Designing a minibinder for an Activator of Hsp90 ATPase-like protein

The target is an Activator of Hsp90 ATPase-like protein from Salinicoccus, possibly a single domain of it.

Target sequence: MNTEYSTNEYNAYQKLEIDINATTEDIFYFFGTTEGSKKWFPELTFEDEPRPEKLFFEKGDGTHDHLYILDYAEPRRLMFTWDPGDVSLEVHDIDEDNVRVTFEERMPLAFKGIVKDFTGWYFQIENLKHIAETGELKEMDEEAFQTLEKKVREKLGR

Starting binder sequence: MSRGPERIKIYKFKDAYVVRNGDFHTFIIKNITEEQAKRLAEKFLELAEEEGAEIVSLAVFETEDGRIHMVLVVTDKELAKKVLELIEEELR

Co-folded model of the target and the binder:
Amino acid sequence: MNTEYSTNEYNAYQKLEIDINATTEDIFYFFGTTEGSKKWFPELTFEDEPRPEKLFFEKGDGTHDHLYILDYAEPRRLMFTWDPGDVSLEVHDIDEDNVRVTFEERMPLAFKGIVKDFTGWYFQIENLKHIAETGELKEMDEEAFQTLEKKVREKLGR
Amino acid sequence: MSRGPERIKIYKFKDAYVVRNGDFHTFIIKNITEEQAKRLAEKFLELAEEEGAEIVSLAVFETEDGRIHMVLVVTDKELAKKVLELIEEELR
């Protein structure tokens, strides 16, 4: 997976790029629909499919956060709010059976949770690749998480 | 249309949404022109300075089909009230 970390006066960015042995339609199924997202990101539910304007994020205490869709361009792009920032995924064909997925996350510099949030999304995008290619998920490795978190912190100067 | 349990307050005015989640006030302003986005951004920054409050996040997005949206996040309650009034005036 290719990674790029940057900041400007107001925001921090994580950009991820990964090649996946799958079709564009398969990737958008996993990322842009309730049925598909439940297989790798069980907290998410899309409202008003097939033309959703909002997602619900289920928290462990039985409550939900609302995530607002900023762009829903099947089968190429999904963008939604991820308080206090946003995330986007774009799907580009390499060939018939291979795609390049680009993921971008933006967080305001004032948000104290940037490093953990960027680290969490890195592993979520790895799982998107794994579920799409193998039908299985990888368990979260605490040491791998802490190692990446330290790297992300160093790259962002936090 | 199904709604799950809600712990936040949502207010809608035309194509704008205001979502309160704890101290975060998120304003999502959809389907505006580039001129409206520039005007609002300038006014939001001026208003925050006048109130002595910070804007947590201010961003403008363009969809693939060319629509423009704006997202503003603030935590100061007085700033949030004035921001709402400004948005309502702009979208009148």

All structures and binding outcomes here are computed predictions, not measurements.

1. Is the binder substitution T26M predicted to be deleterious to binding? No, it is about neutral. Thr26, on the binder's third strand, hydrogen-bonds to target Asp83, whereas methionine lies against Thr81, Asp83 and Pro84. The added packing may simply offset the lost bond. The starting design remains the best so far.

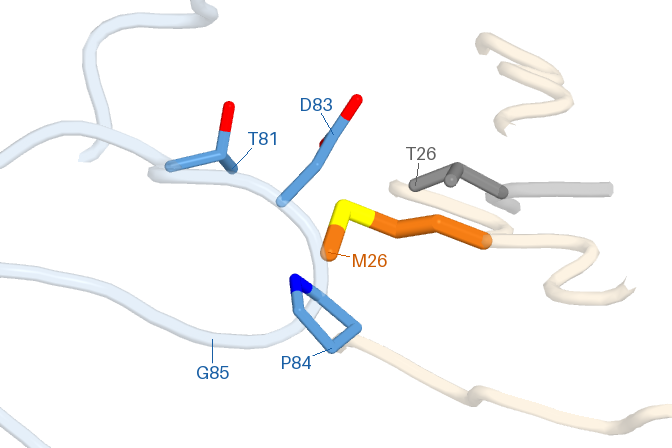
T26M near target Thr81, Asp83 and Pro84, with the old side chain in gray, the new one in orange and the target's residues in blue. Only one of the repeated predictions is pictured each time, with dashes for its possible hydrogen bonds; the description keeps to bonds found in a majority of the models.

2. Would G4Q with I28H make the modelled binding worse or better? Worse. Binder Gly4, in a loop, has no lasting contact, while Ile28, on the third strand, packs against target Tyr68 and Thr81. The variant cannot be placed on the target with confidence, so its contacts are unknown. Polar histidine may suit this patch poorly, but either substitution could be responsible, and both are dropped.

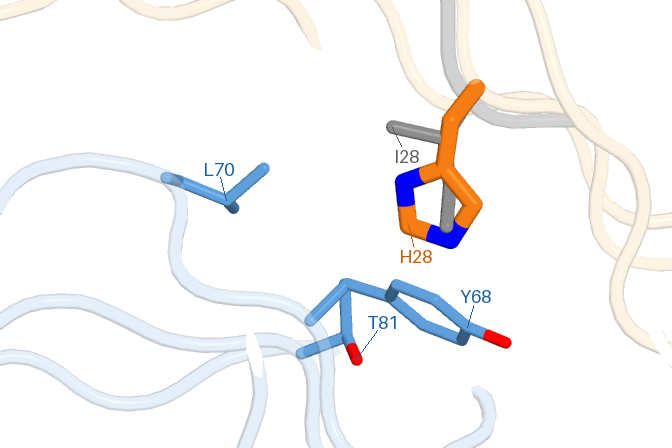
I28H beside target Tyr68, Leu70 and Thr81, with the variant laid onto the earlier design's pose.

3. Is the E64N, V71E variant a better predicted binder than the best design so far? No, it is about equal. In a binder loop, Asn64 keeps Glu64's backbone hydrogen bond to target Asp71 and its packing on Ala73. On the fifth strand, Glu71 trades valine's contact with target Leu70 for a salt bridge to Arg106, but sits near the negative Asp86. Attraction and repulsion may cancel. Neither substitution is kept.

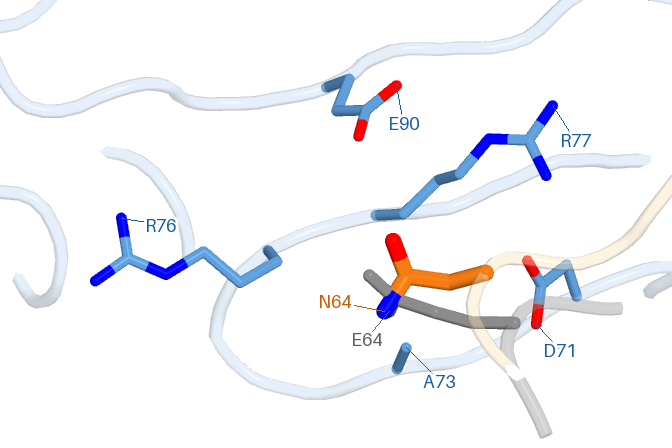
E64N with target Asp71, Ala73 and Arg77.

4. Is the I28W, E64S variant predicted to bind more tightly than the best design so far? Yes, far more tightly. Where binder Ile28 touches target Tyr68 and Thr81, the broad tryptophan ring spans Leu70, Thr81 and Asp86. Binder Ser64 keeps the backbone bond to Asp71 and adds a hydrogen bond from its hydroxyl. Elsewhere, binder Ile55 and Leu58 reach target Tyr10, while Thr26 loses its bond to Asp83 and Lys30 its salt bridge to Glu53. This design cannot divide the credit between the substitutions, and both are carried forward.

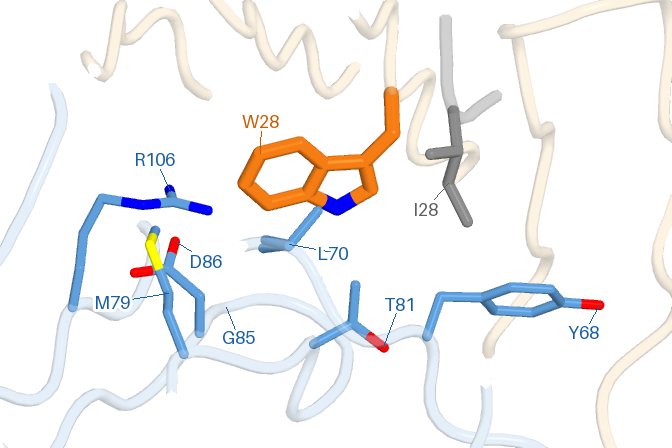
I28W among target Tyr68, Leu70, Thr81 and Asp86.

5. What would you expect M1Y with T63K to do to binding strength, if anything? Probably weaken it. At the binder's N-terminus, Met1 packs against target Phe41, Gly120, Trp121 and Gln124. Tyrosine keeps Phe41 but shifts to Phe57 and Trp82, hydrogen-bonding to Glu43. On the fourth strand, binder Lys63 touches target Asp71 as threonine does, without forming a salt bridge. Leaving the helix around Trp121 may be costly, though either change could be at fault. Both are dropped.

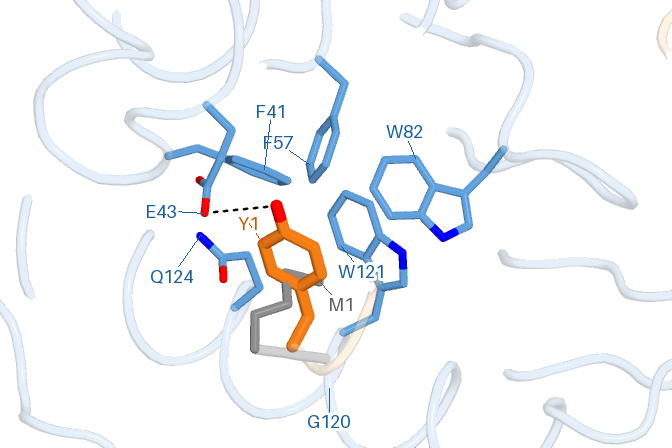
M1Y among target Phe41, Glu43, Phe57, Trp82 and Trp121.

6. Will the target be bound less tightly in the model after F61M? No, more tightly. On the binder's fourth strand, Phe61 touches target Met79 and Asp86, and methionine keeps only Met79. However, binder Ala59 now packs on target Arg106, and the backbone of Glu62 hydrogen-bonds to Arg77. A slimmer, flexible side chain may let this strand settle closer, outweighing contacts lost at binder Met1 and Ile10. Met61 joins the best design so far.

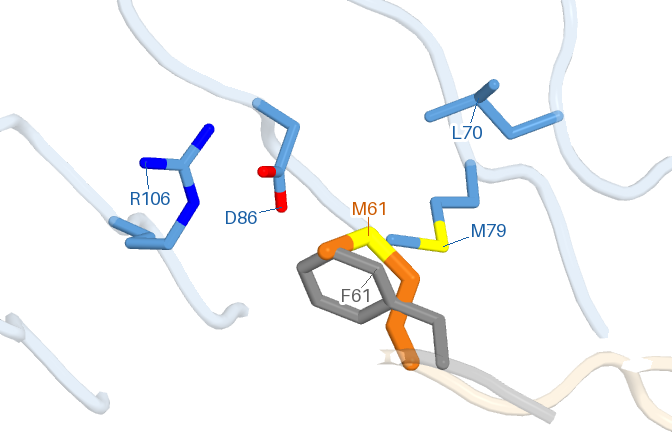
F61M beside target Met79, Asp86 and Arg106.

7. Is S64N with V71H expected to harm binding? Yes, the pair is deleterious. Binder Asn64 keeps the backbone bond to target Asp71 and touches Ala73, but loses serine's additional hydrogen bond. Binder His71 packs on and hydrogen-bonds to target Arg106, which valine only grazes, while binder Phe24 loses target Phe111. The new contacts apparently do not repay the losses, but the two effects cannot be separated. Ser64 and Val71 stay.

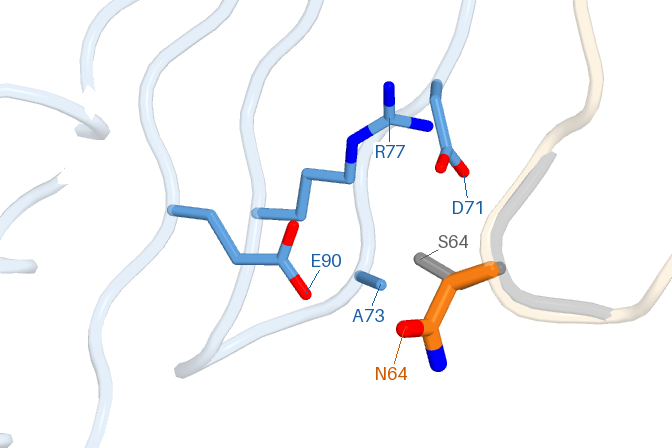
S64N with target Asp71 and Ala73.

8. Hypothetically, would N21Y make predicted binding worse or better? Neither. Asn21, on the binder's second strand, has no persistent contact here. Tyrosine reaches target Asp83 and Pro84, but binder Ala59 loses its contact with Arg106. Added surface on this target loop seems to bring no net benefit, and Asn21 stays.

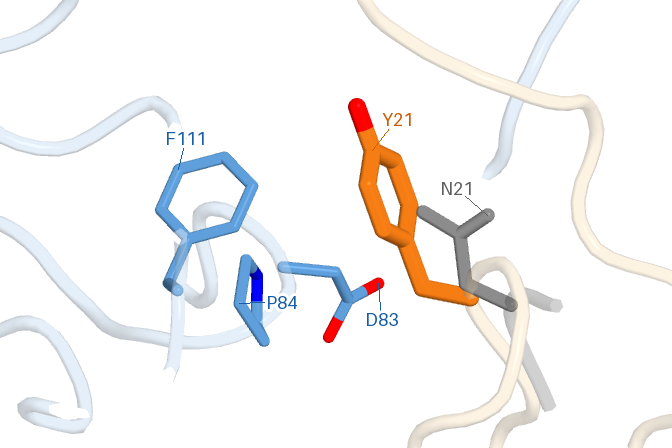
N21Y near target Asp83, Pro84 and Phe111.

9. Suppose someone claims that M1F gives a better predicted binder than the best design so far: should we agree? No, it is about equal. In the current design, binder Met1 no longer holds a steady contact. Phenylalanine rests on Gly120 and Trp121 in a target helix, but this patch may be too small to anchor a flexible terminus. The substitution is not adopted in this design.

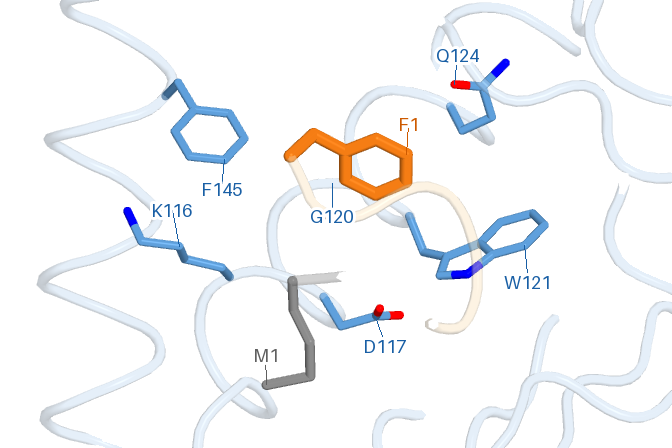
M1F near target Gly120 and Trp121, with the old binder laid onto the new pose.

10. Does the M1F, K9E variant bind more tightly in the prediction than the best design so far? Yes, more tightly. Neither binder Met1 nor Lys9 has a lasting contact. Phe1 now nestles among target Phe41, Trp82, Gly120, Trp121 and Gln124, and Glu9, on the first strand, packs against and hydrogen-bonds to target Tyr68. Binder Arg3 gains target Phe57, and Arg7 gains Asp65 and a salt bridge to Asp83. Since M1F alone is neutral, Glu9 appears to matter, perhaps by helping the whole N-terminal segment settle. Both are carried forward.

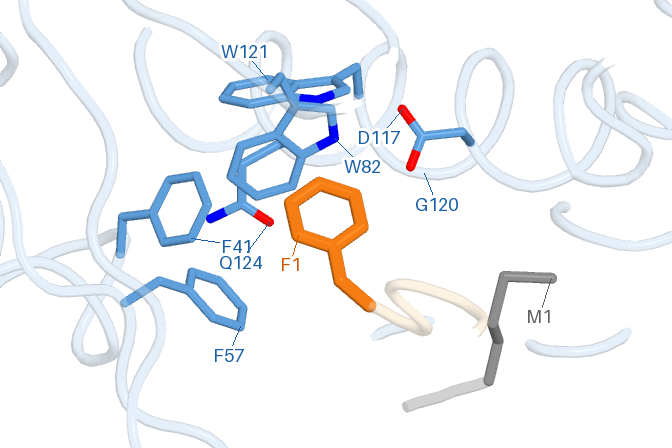
M1F among target Phe41, Trp82, Gly120, Trp121 and Gln124, with the old binder laid onto the new pose.

11. What would you expect from Y17N with R67M? Probably much weaker binding. On the binder's second strand, Asn17 still touches target Tyr68, but lacks tyrosine's aromatic ring. On the fifth strand, Arg67 only brushes target Leu70 and Asp71, and methionine makes no stable contact. Binder Glu9 loses its hydrogen bond to Tyr68, and Arg7 loses its bonds to Asp83 and the His66 backbone. Disruption of this polar network may explain the drop, though neither substitution is isolated. Both are dropped.

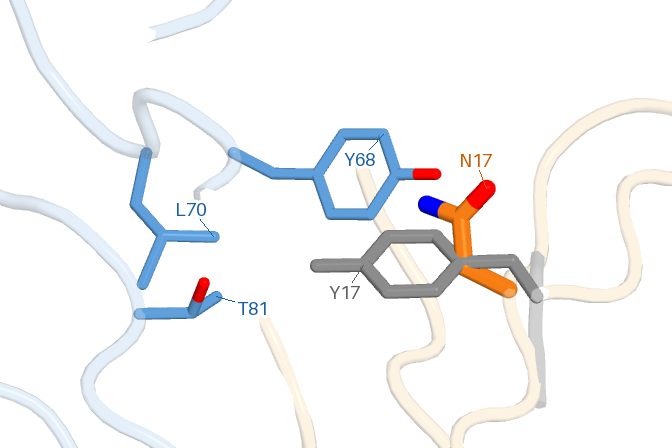
Y17N beside target Tyr68, Leu70 and Thr81.

12. Is the target predicted to be bound less tightly after N21Y in the current design? No, about equally tightly. Binder Asn21 now hydrogen-bonds to the backbone of target Asp83. Tyrosine exchanges that bond for packing on Asp83, Pro84 and Phe111, while binder Arg3, Val19 and Phe24 lose contact with target Trp82, Asp83 and Pro108, respectively. The trade looks even, and Asn21 stays.

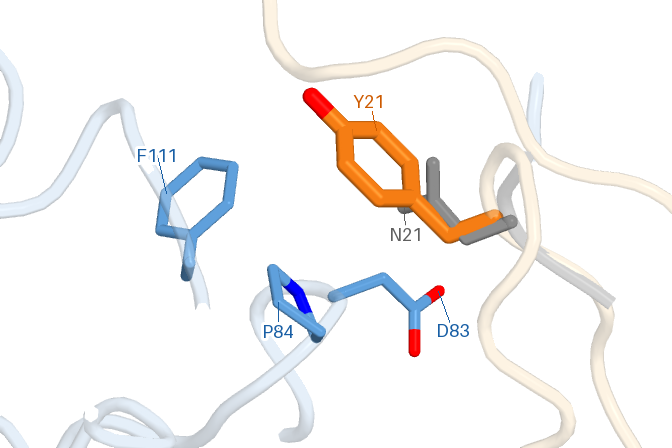
N21Y with target Asp83, Pro84 and Phe111.

13. Is N21L deleterious to modelled binding? No, it is roughly neutral. Leucine cannot make binder Asn21's hydrogen bond to the target Asp83 backbone, and packs on Pro84 instead. This position seems to accept polar and nonpolar side chains alike. The best design so far is unchanged.

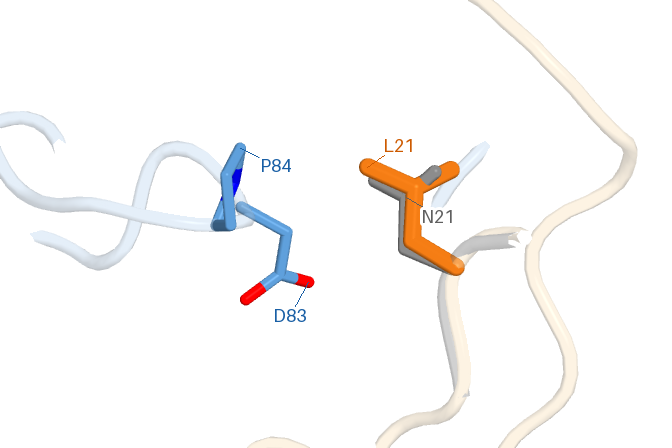
N21L beside target Asp83 and Pro84.

14. Would K30M with S64R be expected to make binding worse or better? Neither. On the binder's third strand, Met30 packs on target Leu70 as lysine does. Binder Arg64 keeps the backbone bond to Asp71 but gives up serine's hydroxyl bond, reaching instead to target Ala73, Arg76 and Arg77 and forming a salt bridge with Glu90. Binder Arg67 also pairs with Asp71, while Arg3 loses target Phe57. Crowding positive charges together may offset the new salt bridges. Neither substitution is kept.

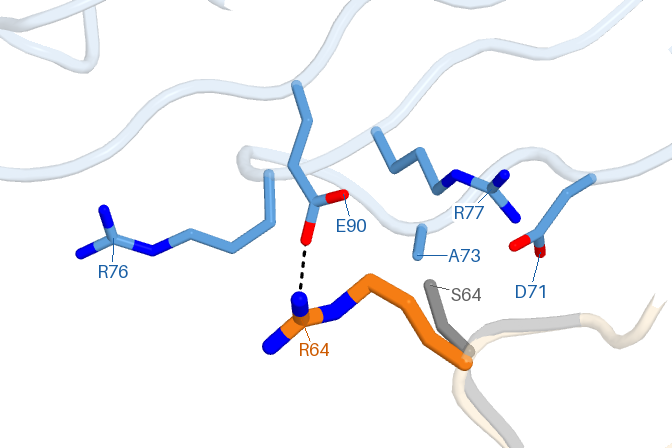
S64R among target Asp71, Ala73, Arg76, Arg77 and Glu90.

15. Would you agree that the W28V, K30L variant is a better predicted binder than the best design so far? No, it is far worse. Binder Val28 retains only Thr81 from tryptophan's footprint on target Leu70, Thr81 and Asp86, and Leu30 scarcely reaches Leu70, on which Lys30 packs. Binder Glu9, Phe24 and Ile55 lose packing on target Tyr68, Pro108 and Tyr10, respectively. Together, the shorter side chains probably leave Leu70 poorly covered, and new salt bridges from binder Arg3 and Arg7 do not compensate. Both are dropped.

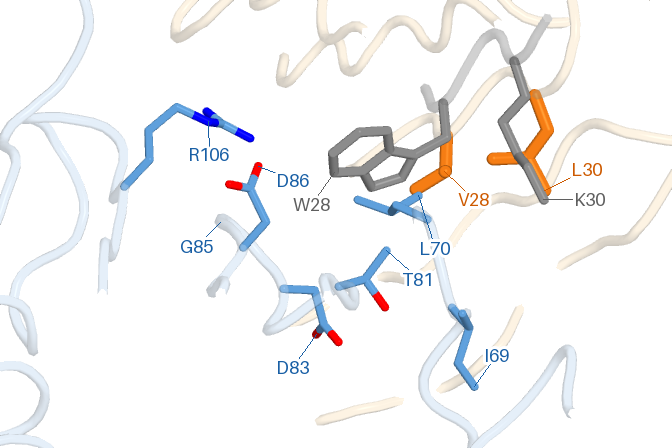
W28V and K30L near target Leu70, Thr81 and Asp86.

16. Is the R67L variant predicted to bind more tightly than the best design so far? No, less tightly. Binder Arg67 makes only glancing contact with target Leu70 and Asp71, and leucine makes no steady contact. Binder Thr63 also loses its packing on Asp71. These small changes do not fully explain the result. Arginine's charge may ease the approach of binder Asp65 to the similarly negative target Asp71, which would also fit the outcome of the design containing R67M. Arg67 stays.

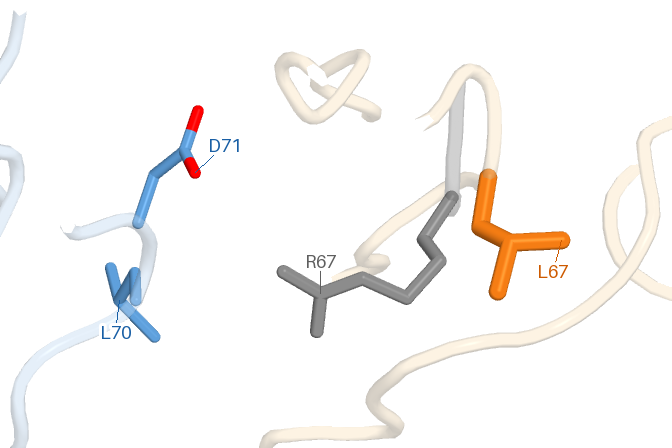
R67L beside target Leu70 and Asp71.

17. What, if anything, should W28I do to predicted binding strength? Weaken it greatly. Binder Ile28 touches only target Thr81, giving up tryptophan's contacts with Leu70 and Asp86. As in the design with valine here, binder Glu9 and Phe24 lose their packing on target Tyr68 and Pro108. This single substitution isolates the importance of Trp28, whose large ring probably both covers the target's sheet and positions the rest of the binder. Trp28 stays.

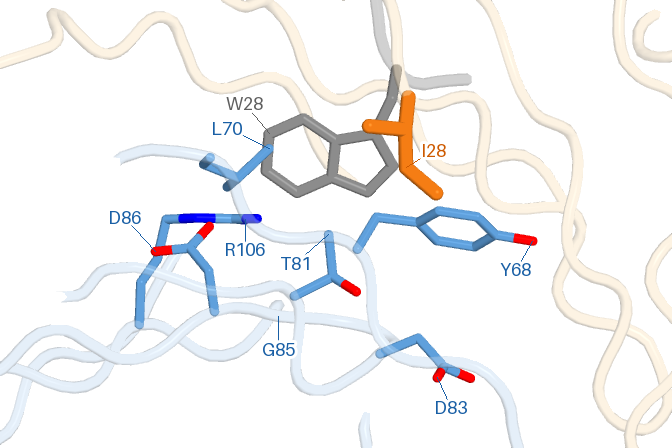
W28I near target Leu70, Thr81 and Asp86.

18. Will the modelled binding be less tight after M61F? Yes, less tight. Binder Phe61 adds target Asp86 and Arg106 to methionine's contact with Met79. Yet binder Ala59 loses Arg106, and Glu62 loses its backbone bond to target Arg77, reversing the gains seen with F61M. The rigid ring seems to hold the strand away despite touching more of the target itself. Met61 stays.

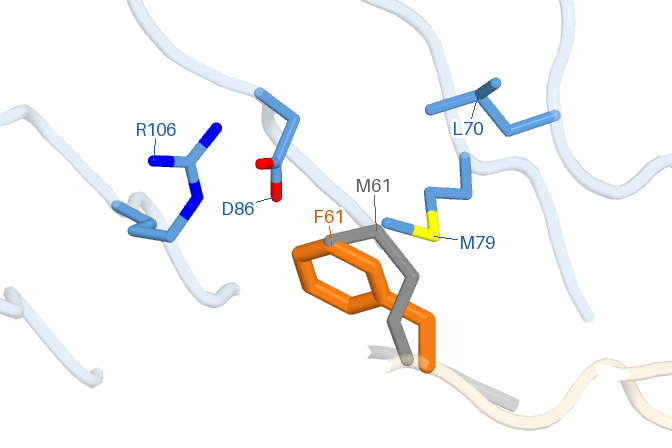
M61F among target Met79, Asp86 and Arg106.

The best design overall carries M1F, K9E, I28W, F61M and E64S. It is predicted to bind far better than the starting design, with a confidently modelled interface.

Final binder sequence: FSRGPERIEIYKFKDAYVVRNGDFHTFWIKNITEEQAKRLAEKFLELAEEEGAEIVSLAVMETSDGRIHMVLVVTDKELAKKVLELIEEELR

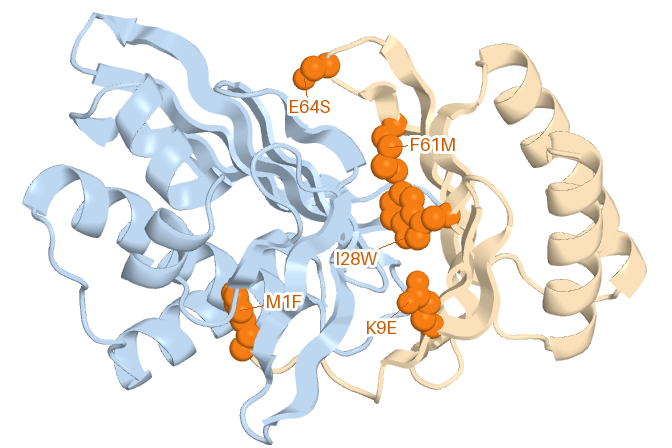
The whole final complex, with the target in pale blue, the binder in pale orange and the side chains that differ from the start as orange spheres.

What does this target want from a binder? Most clearly, the predictions favor a large aromatic side chain, tryptophan, at binder position 28, spanning target Leu70, Thr81 and Asp86. At position 61 they favor flexible methionine against target Met79, which appears to leave room for the neighbouring backbone to bond to Arg77. They also favor Phe1 and Glu9 together, with the ring among target Phe41, Trp82 and Trp121 and the carboxylate bonded to Tyr68, supported by binder Arg7's salt bridge to Asp83.

Near target Asp71, the predictions favor keeping binder Arg67. Every side chain tried at position 64 preserves the backbone bond to Asp71, and serine adds its own hydrogen bond, though its benefit is never isolated. Binder Tyr17 and Lys30, against target Tyr68 and Leu70, are reasonable to keep on the evidence of paired substitutions. Positions 21 and 26 tolerate the changes tried without gaining from them.

The predictions disfavor smaller branched side chains at binder position 28, phenylalanine at 61 and an uncharged, hydrophobic residue at 67. They give little reason to add contacts at one position when these displace contacts elsewhere.